Q: The target is a ketosteroid isomerase homolog from Rhodobacterales: MTDLDQIKYLDSGMAEAINAKDGGAVRNFYTDDGAIMPPGAPMMEGLDAIQDYWQAAMDAGLSGVSIVGDSIDIDGDTALTVGTLSGEMGGQPLSGKYIVSSRRTKDGWRIHRDIWNFDA

The starting minibinder, our first reference, is: SLVEAVRRLISRIRELIKEFEKFSDSERARRLMEILRRMIEILESEPSESIIEALESIFAILERMLKRIENQ

The predicted pose of the binder on its target:
């Protein structure tokens, strides 16, 4: 698999894990020092916090998630992705945009920083 | 202060965009500058200390990528 293929898989694999309601699977897409910046919330650092956030979102009704990278730029062991996300929260449509930085680790590419906002 | 930190980061982002406007014929340069503009939108909407820290990390990556385009 190319670096580009692995980075694209971070999006599709995350969406699959979220749709399977498996927070333990979701956390494995992040680096050990990863952090998420959900809209309206403080930064959440580390794999346990990331798992707890995503599991809570799934438990609250997050489903039908699609995550698609629109632009991927790779520089050595670092990459930036800008893309779109969509889904449903308790049956209500949800859409937004994200910026993700990723890093090549010994075990493959992982998400390092994950920032998103929702469309008005 | 948070306001000062936001202003400083927006200023640095705008300077980098201005520096690389001359490479607007490059598709890669246009994509990277668009990410910089989106970072300004985030900072202007709901800034926090955590968002500034994350965006400074992303800014450093973008600066390196754009400088590589300049050296080609």
């Amino acid at each position: 698999m190319t670096d580009l293929d692995q980075i694209k898989y971070l999006d599709s694999g995350m969406a699959e894990a979220i749709n399977a309601k498996d927070g333990g699977a979701v956390r494995n897409f992040y680096t050990d020092d990863g952090a998420i910046m959900p809209p309206g919330a403080p930064m959440m650092e580390g794999l346990d916090a990331i798992q707890d956030y995503w599991q809570a979102a799934m438990d609250a009704g997050l489903s039908g998630v699609s995550i698609v990278g629109d632009s991927i730029d790779i520089d050595g062991d670092t990459a930036l992705t800008v893309g779109t996300l969509s889904g449903e929260m308790g049956g209500q449509p949800l859409s937004g945009k994200y910026i993700v930085s990723s890093r090549r680790t010994k075990d493959g590419w992982r998400i390092h920083r994950d920032i998103w906002n929702f469309d008005a | 202060s948070l306001v000062e930190a936001v202003r400083r980061l927006i200023s640095r982002i705008r300077e980098l965009i201005k520096e690389f406007e001359k490479f607007s014929d490059s598709e890669r340069a246009r994509r990277l500058m668009e990410i910089l503009r989106r970072m300004i939108e985030i900072l202007e909407s709901e800034p926090s200390e955590s968002i500034i820290e994350a965006l400074e990390s992303i800014f450093a990556i973008l600066e390196r990528m754009l400088k590589r385009i300049e050296n080609q």

A: All structures and binding outcomes here are computed predictions, and experiments might show something different.

Q: The first variant puts lysine in place of the binder's Arg30, which has no lasting target contact, and valine in place of Ile35, which rests on target Val82. I claim it binds better than the reference. Agree or disagree?

A: Agree, it is predicted to bind better and becomes the reference. Lys30 stays uninvolved, while Val35 touches target Leu80 and Val82. Binder Glu34 and Ile42 now meet target Val82 and Ile99, respectively, and binder Arg38 hydrogen-bonds to the target's Gly83 backbone. The smaller valine may let the helix settle closer, though neither change is tested alone.

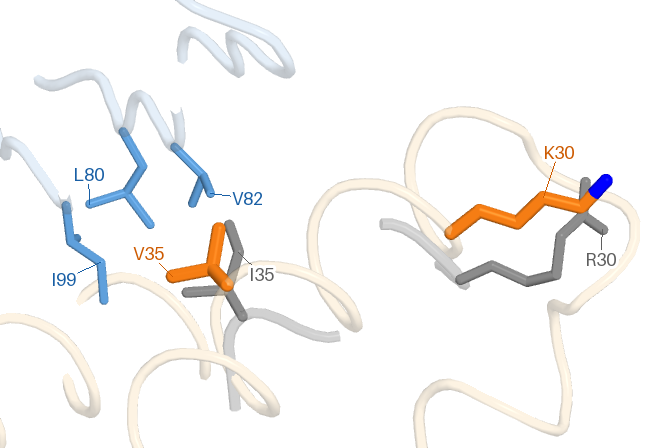
Valine in place of Ile35 and lysine in place of Arg30, with old side chains gray, new ones orange, and target Leu80, Val82 and Ile99 blue. Throughout, dashed lines are the polar contacts of just the one model drawn; the discussion ignores those that don't recur across predictions.

Q: Binder Arg28 forms a salt bridge with target Asp73, and binder Glu46 touches target Pro39 and hydrogen-bonds to the Gly40 backbone. What do isoleucine in place of Arg28 and leucine in place of Glu46 do to affinity?

A: They lower predicted affinity sharply. The binder can no longer be placed reliably, so its new contacts are unknown. Hydrocarbon side chains cannot supply either polar interaction, which may explain the loss.

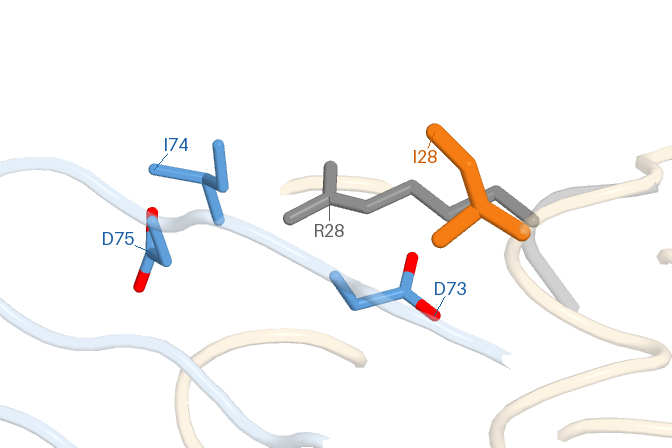
Isoleucine in place of Arg28, overlaid on the reference pose beside target Asp73, Ile74 and Asp75.

Q: Binder Met65 lies against target Asp75 and Leu80. Does arginine in place of Met65 make a stronger binder or a weaker one?

A: A weaker one, by prediction. Arg65 forms salt bridges with target Asp73 and Asp75 and a hydrogen bond with Thr78, but leaves Leu80. Binder Glu34, Arg38 and Glu46 also lose contacts. The added charge pairs apparently cannot repay the lost nonpolar packing.

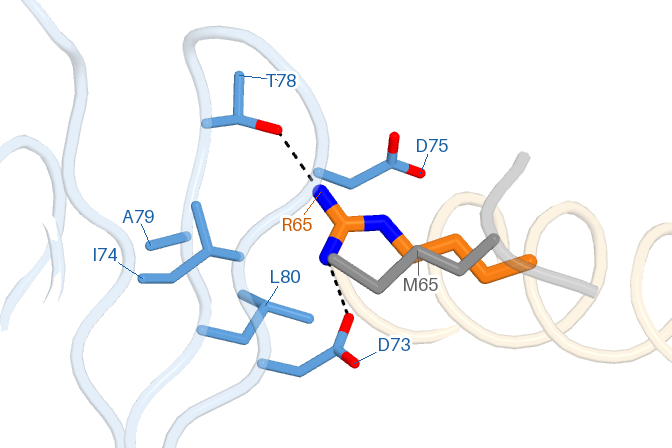
Arginine in place of Met65, near target Asp73, Asp75, Thr78 and Leu80.

Q: Next come glycine in place of Ser50, which touches target Met43, and threonine in place of Arg64, which pairs with target Asp75 and hydrogen-bonds to Thr78. Would you agree that this variant beats the reference?

A: Yes, modelled binding improves, and both changes carry forward. Gly50 only grazes target Met37 and Met43, as Thr64 does Asp75. However, binder Ala54 gains packing with target Ile115, and binder Ile61 with target Thr78. Smaller side chains may help this helix seat itself, outweighing the lost salt bridge.

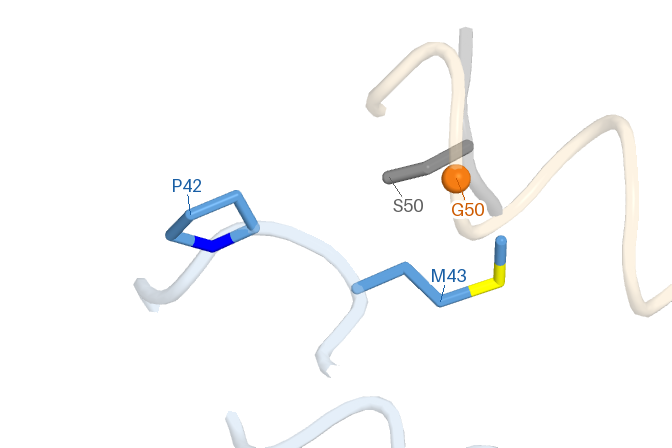
Glycine in place of Ser50, beside target Pro42 and Met43.

Q: Binder Ile51 contacts target Met37, and binder Ile61 contacts target Thr78 and Leu80. How does affinity respond to methionine in place of Ile51 and valine in place of Ile61?

A: It is predicted to fall steeply. Both positions keep their partners, but binder Ile58 trades target Leu80 for Ile115. Disturbed packing around Leu80 could contribute, although the contacts hardly explain so large a drop.

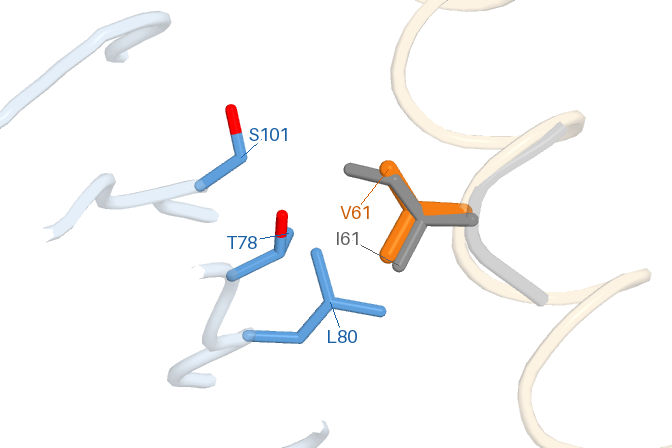
Valine in place of Ile61, with target Thr78, Leu80 and Ser101.

Q: Binder Arg38 lies against target Lys97 and Ile99, while binder Glu53 touches target Met43 near the like-charged Glu45. With lysine in place of Arg38 and arginine in place of Glu53, is the binder stronger or weaker?

A: Much weaker in the prediction, even though Arg53 keeps Met43 and forms a salt bridge with target Glu45. Lys38 retains only Ile99, and binder Glu46 loses its bond to the target backbone. Arginine's broad, flat tip may matter at position 38, but the two changes cannot be separated.

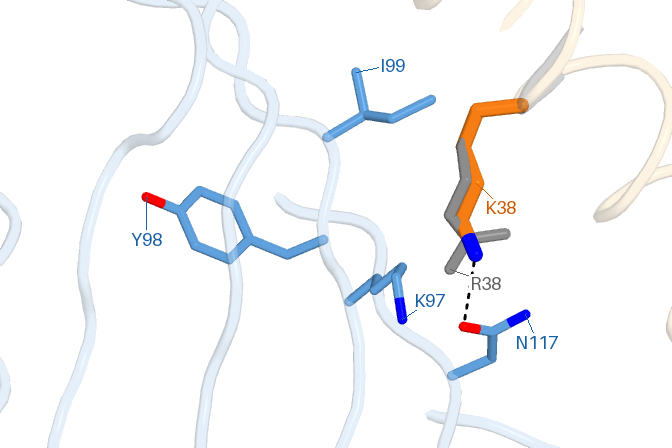
Lysine in place of Arg38, near target Lys97, Tyr98 and Ile99.

Q: Take arginine in place of Ile51, which touches target Met37, and methionine in place of Arg68, which forms a salt bridge with target Asp75. I claim this binds better. Do you agree?

A: I disagree; predicted binding is about equal, so the reference stays. The binder adopts a different pose, with Arg51 pairing with target Asp59 and Met68 touching target Ala120. That says little about whether the original interface tolerates either change.

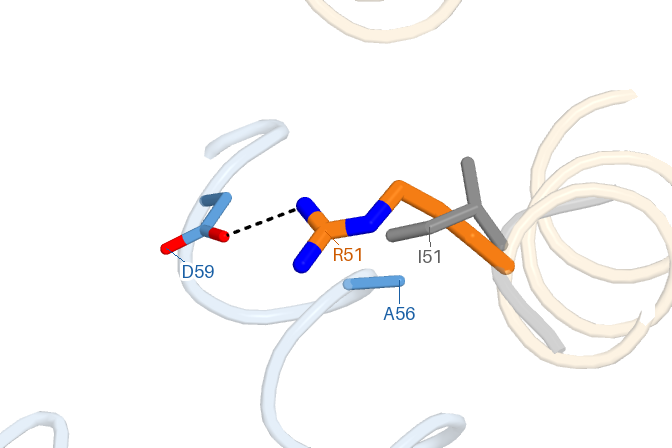
Arginine in place of Ile51, near target Ala56 and Asp59, with the reference overlaid on the new pose.

Q: Binder Leu32 rests against target Asp73, and binder Glu53 against target Met43. What do asparagine in place of Leu32 and tyrosine in place of Glu53 do to affinity?

A: They greatly lower the computed affinity. Tyr53 keeps the Met43 contact, while Asn32 scarcely reaches Asp73. Losing leucine's packing and its strong preference for helices is a plausible cause, though tyrosine may share the blame.

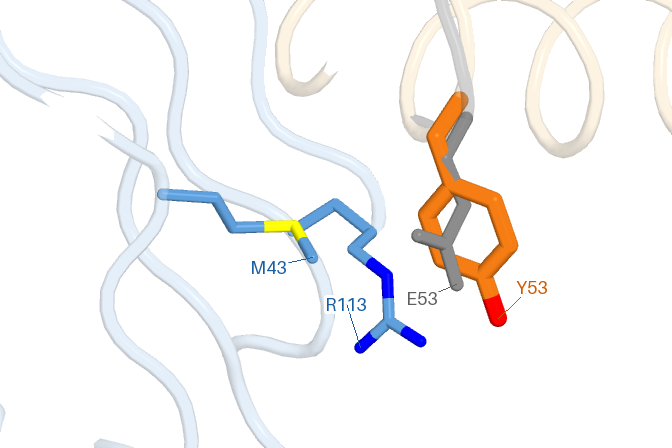
Tyrosine in place of Glu53, beside target Met43 and Arg113.

Q: Binder Arg31 forms a salt bridge with target Asp73. Which describes alanine in place of Arg31, stronger or weaker?

A: Far weaker, as modelled. Ala31 makes no lasting target contact, and binder Glu46 loses its bond to target Gly40. This change stands alone, so it points directly to Arg31, probably because its long, positive side chain can reach the aspartate.

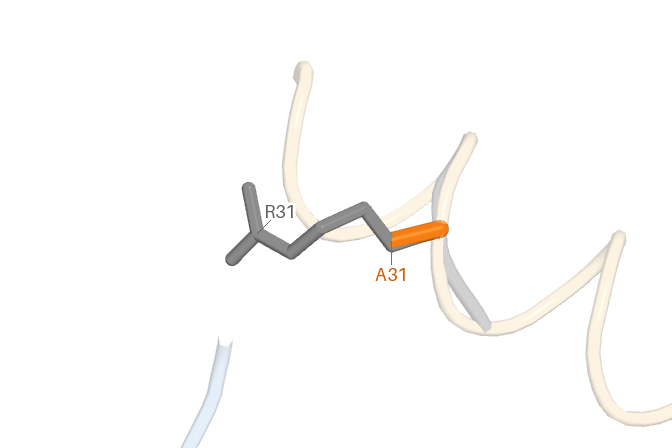
Alanine in place of Arg31, with the reference overlaid on the new pose and no target residue close enough to draw.

Q: Binder Glu41 has no persistent contact with the target. Suppose I say aspartate in place of Glu41 improves binding. Agree or disagree?

A: Agree, it is predicted to bind better, and this variant becomes the reference. Asp41 keeps the negative charge on a shorter side chain and likewise stays off the target, so the contacts do not explain the gain.

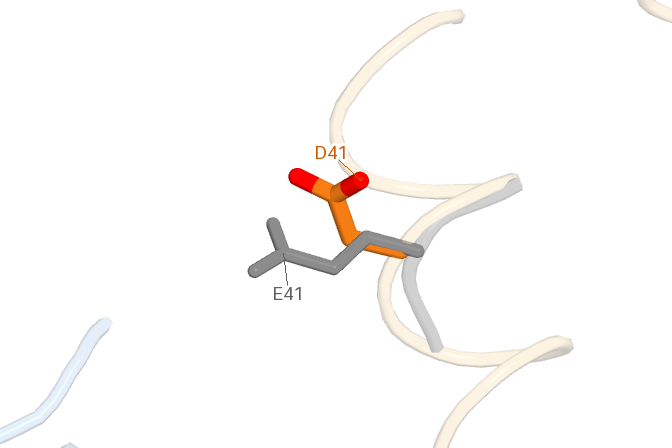
Aspartate in place of Glu41, with no target residue near enough to show.

Q: Binder Ser45 just brushes target Asn117. What does glutamine in place of Ser45 do to affinity?

A: Nothing meaningful; predicted affinity holds steady, and serine stays. Gln45 lies against Asn117 and hydrogen-bonds to both it and the target's Phe118 backbone. Those bonds may merely replace ones the same groups would make with water.

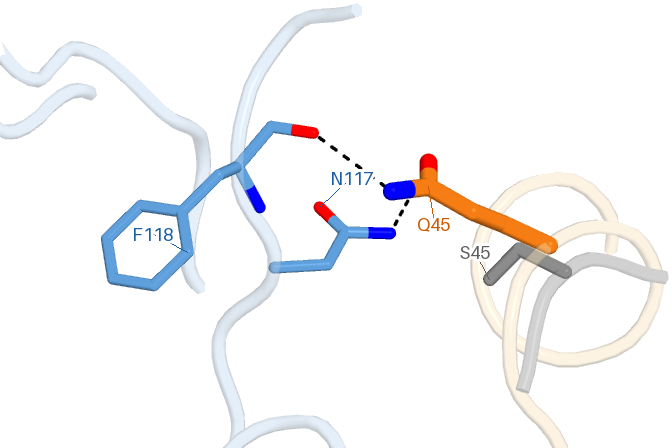
Glutamine in place of Ser45, with target Asn117 and Phe118.

Q: Now consider lysine in place of Glu34, currently without a stable target contact, and valine in place of Ile51, which touches target Met37. Stronger or weaker?

A: Neither; expected binding is equivalent, and the reference is unchanged. Lys34 only skims target Asp70, while Val51 still meets Met37. A smaller branched side chain seems adequate for that contact.

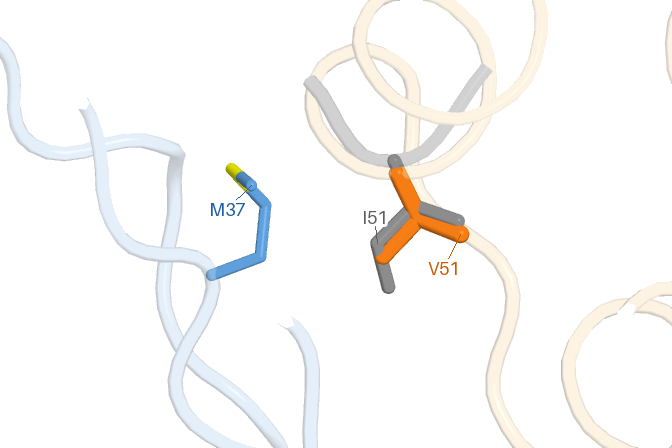
Valine in place of Ile51, beside target Met37.

Q: Binder Glu46 bonds to the target's Gly40 backbone, and binder Leu62 sits against target Leu80. My claim is that valine in place of Glu46 with histidine in place of Leu62 binds better. Agreed?

A: No, it is predicted to bind far worse. The pose shifts, Val46 has no lasting partner, and His62 meets target Met89 instead. Binder Arg38 also loses the backbone bonds it makes to target Gly83 and Tyr98 in the reference. Polar histidine may suit Leu80 poorly, and valine's side chain cannot hydrogen-bond, so either could be responsible.

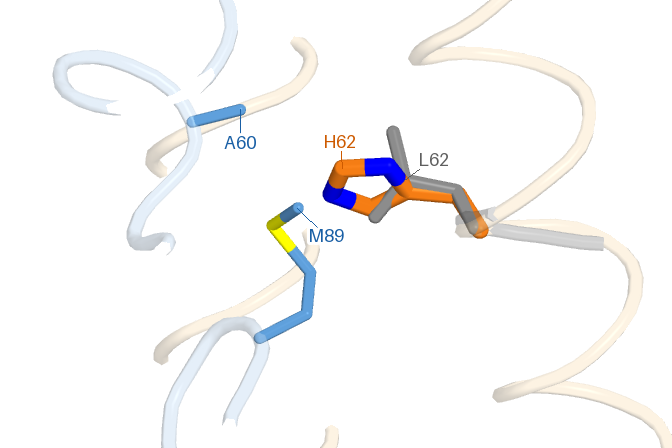
Histidine in place of Leu62, near target Ala60 and Met89, with the reference overlaid on the new pose.

Q: Besides those backbone bonds, binder Arg38 touches target Val82, Lys97 and Ile99. What happens to affinity with tyrosine in place of Arg38 and tryptophan in place of Glu46, the partner of target Gly40?

A: Modelled affinity drops. Tyr38 keeps Lys97 and Ile99 but makes a backbone bond to Lys97 instead of Gly83 and Tyr98. Trp46 exchanges the Gly40 bond for packing against target Pro39, Trp116 and Asn117, and binder Ile42 leaves target Ile99. Aromatic bulk seems an inadequate substitute for the original bonds.

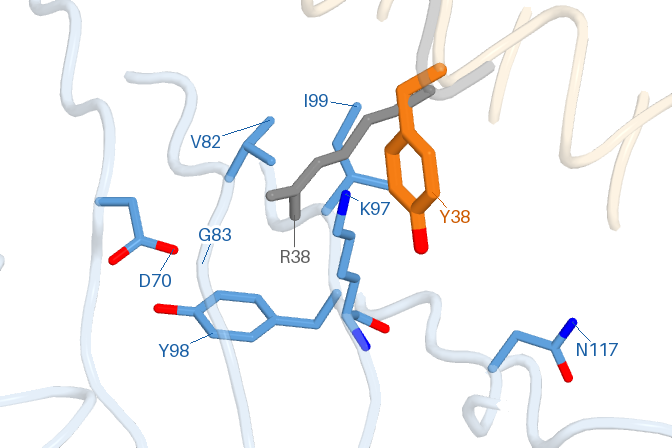
Tyrosine in place of Arg38, among target Val82, Gly83, Lys97, Tyr98 and Ile99.

Q: What if tyrosine in place of Arg38 comes with isoleucine in place of Arg31, the salt-bridge partner of target Asp73? Is that stronger or weaker than the reference?

A: Much weaker, according to the prediction. Ile31 touches target Ser71 but offers no charge, and Tyr38 again bonds to the target's Lys97 backbone. Binder Arg28 also loses its bond to the target's Ile74 backbone. The result fits a need for Arg31, though both changes may contribute.

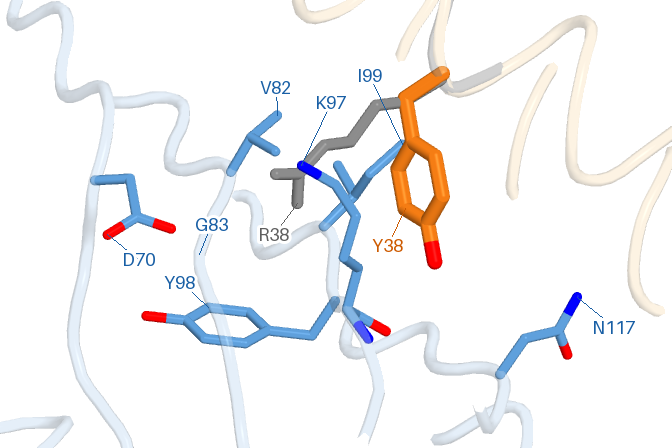
Tyrosine in place of Arg38 in the Ile31 variant, near target Lys97, Tyr98 and Ile99.

Q: Binder Arg31 pairs with target Asp73, and binder Ile42 lies on target Ile99 and Ile115. I propose that serine in place of Arg31 and glutamine in place of Ile42 improve binding. Agree or disagree?

A: Disagree; predicted binding is far worse, and no dependable pose emerges. Losing the salt bridge while putting a polar group on a hydrophobic patch probably removes too much support. Since replacing Arg31 alone is already costly, glutamine's share is uncertain.

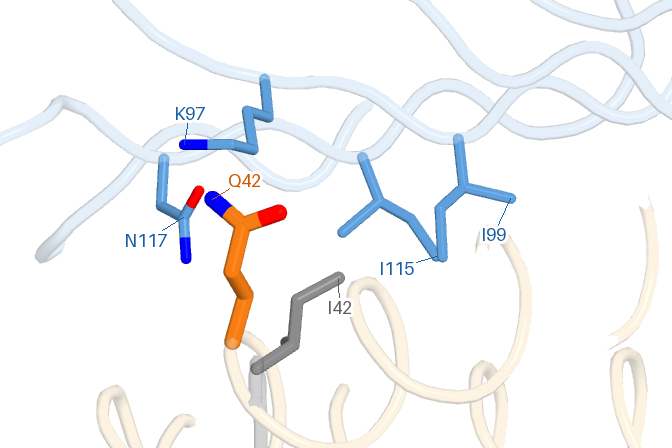
Glutamine in place of Ile42, overlaid on the reference pose near target Ile99 and Ile115.

Q: Which design comes out best overall?

A: The reference carrying Lys30, Val35, Asp41, Gly50 and Thr64. It is predicted to bind far better than the starting design, with a confidently modelled interface. Its sequence is: SLVEAVRRLISRIRELIKEFEKFSDSERAKRLMEVLRRMIDILESEPSEGIIEALESIFAILETMLKRIENQ

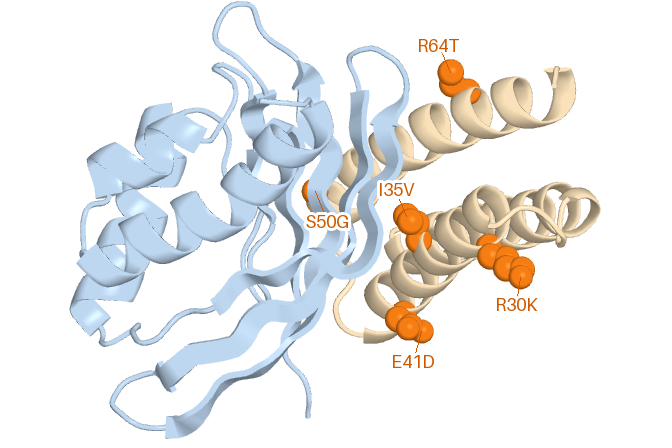
The final complex, with the target pale blue, the binder pale orange, and side chains that differ from the start as orange spheres.

Q: What does this target want from a binder?

A: The predictions favor hydrophobic side chains across the target's strands. Binder Val35 covers target Val82, binder Met39 and Ile42 cover target Ile99, and binder Ile51, Ala54 and Leu55 cover target Met37 and Ile115. Binder Ile58, Ile61, Leu62 and Met65 gather around target Leu80.

Around that patch, they favor binder arginines at 28, 31 and 68 facing target Asp73 and Asp75, plus binder Arg38 and Glu46 bonding to the target backbone. Arg31 and Met65 have the clearest support, since each is changed alone. Smaller residues at binder positions 35, 50 and 64 accompany predicted gains, though only in paired changes, and Asp41 helps without an evident contact.

The predictions argue against removing Arg31, trading Leu80 packing for charge, or giving up the backbone bonds. They also caution against trusting an added salt bridge or hydrogen bond without checking what is lost elsewhere.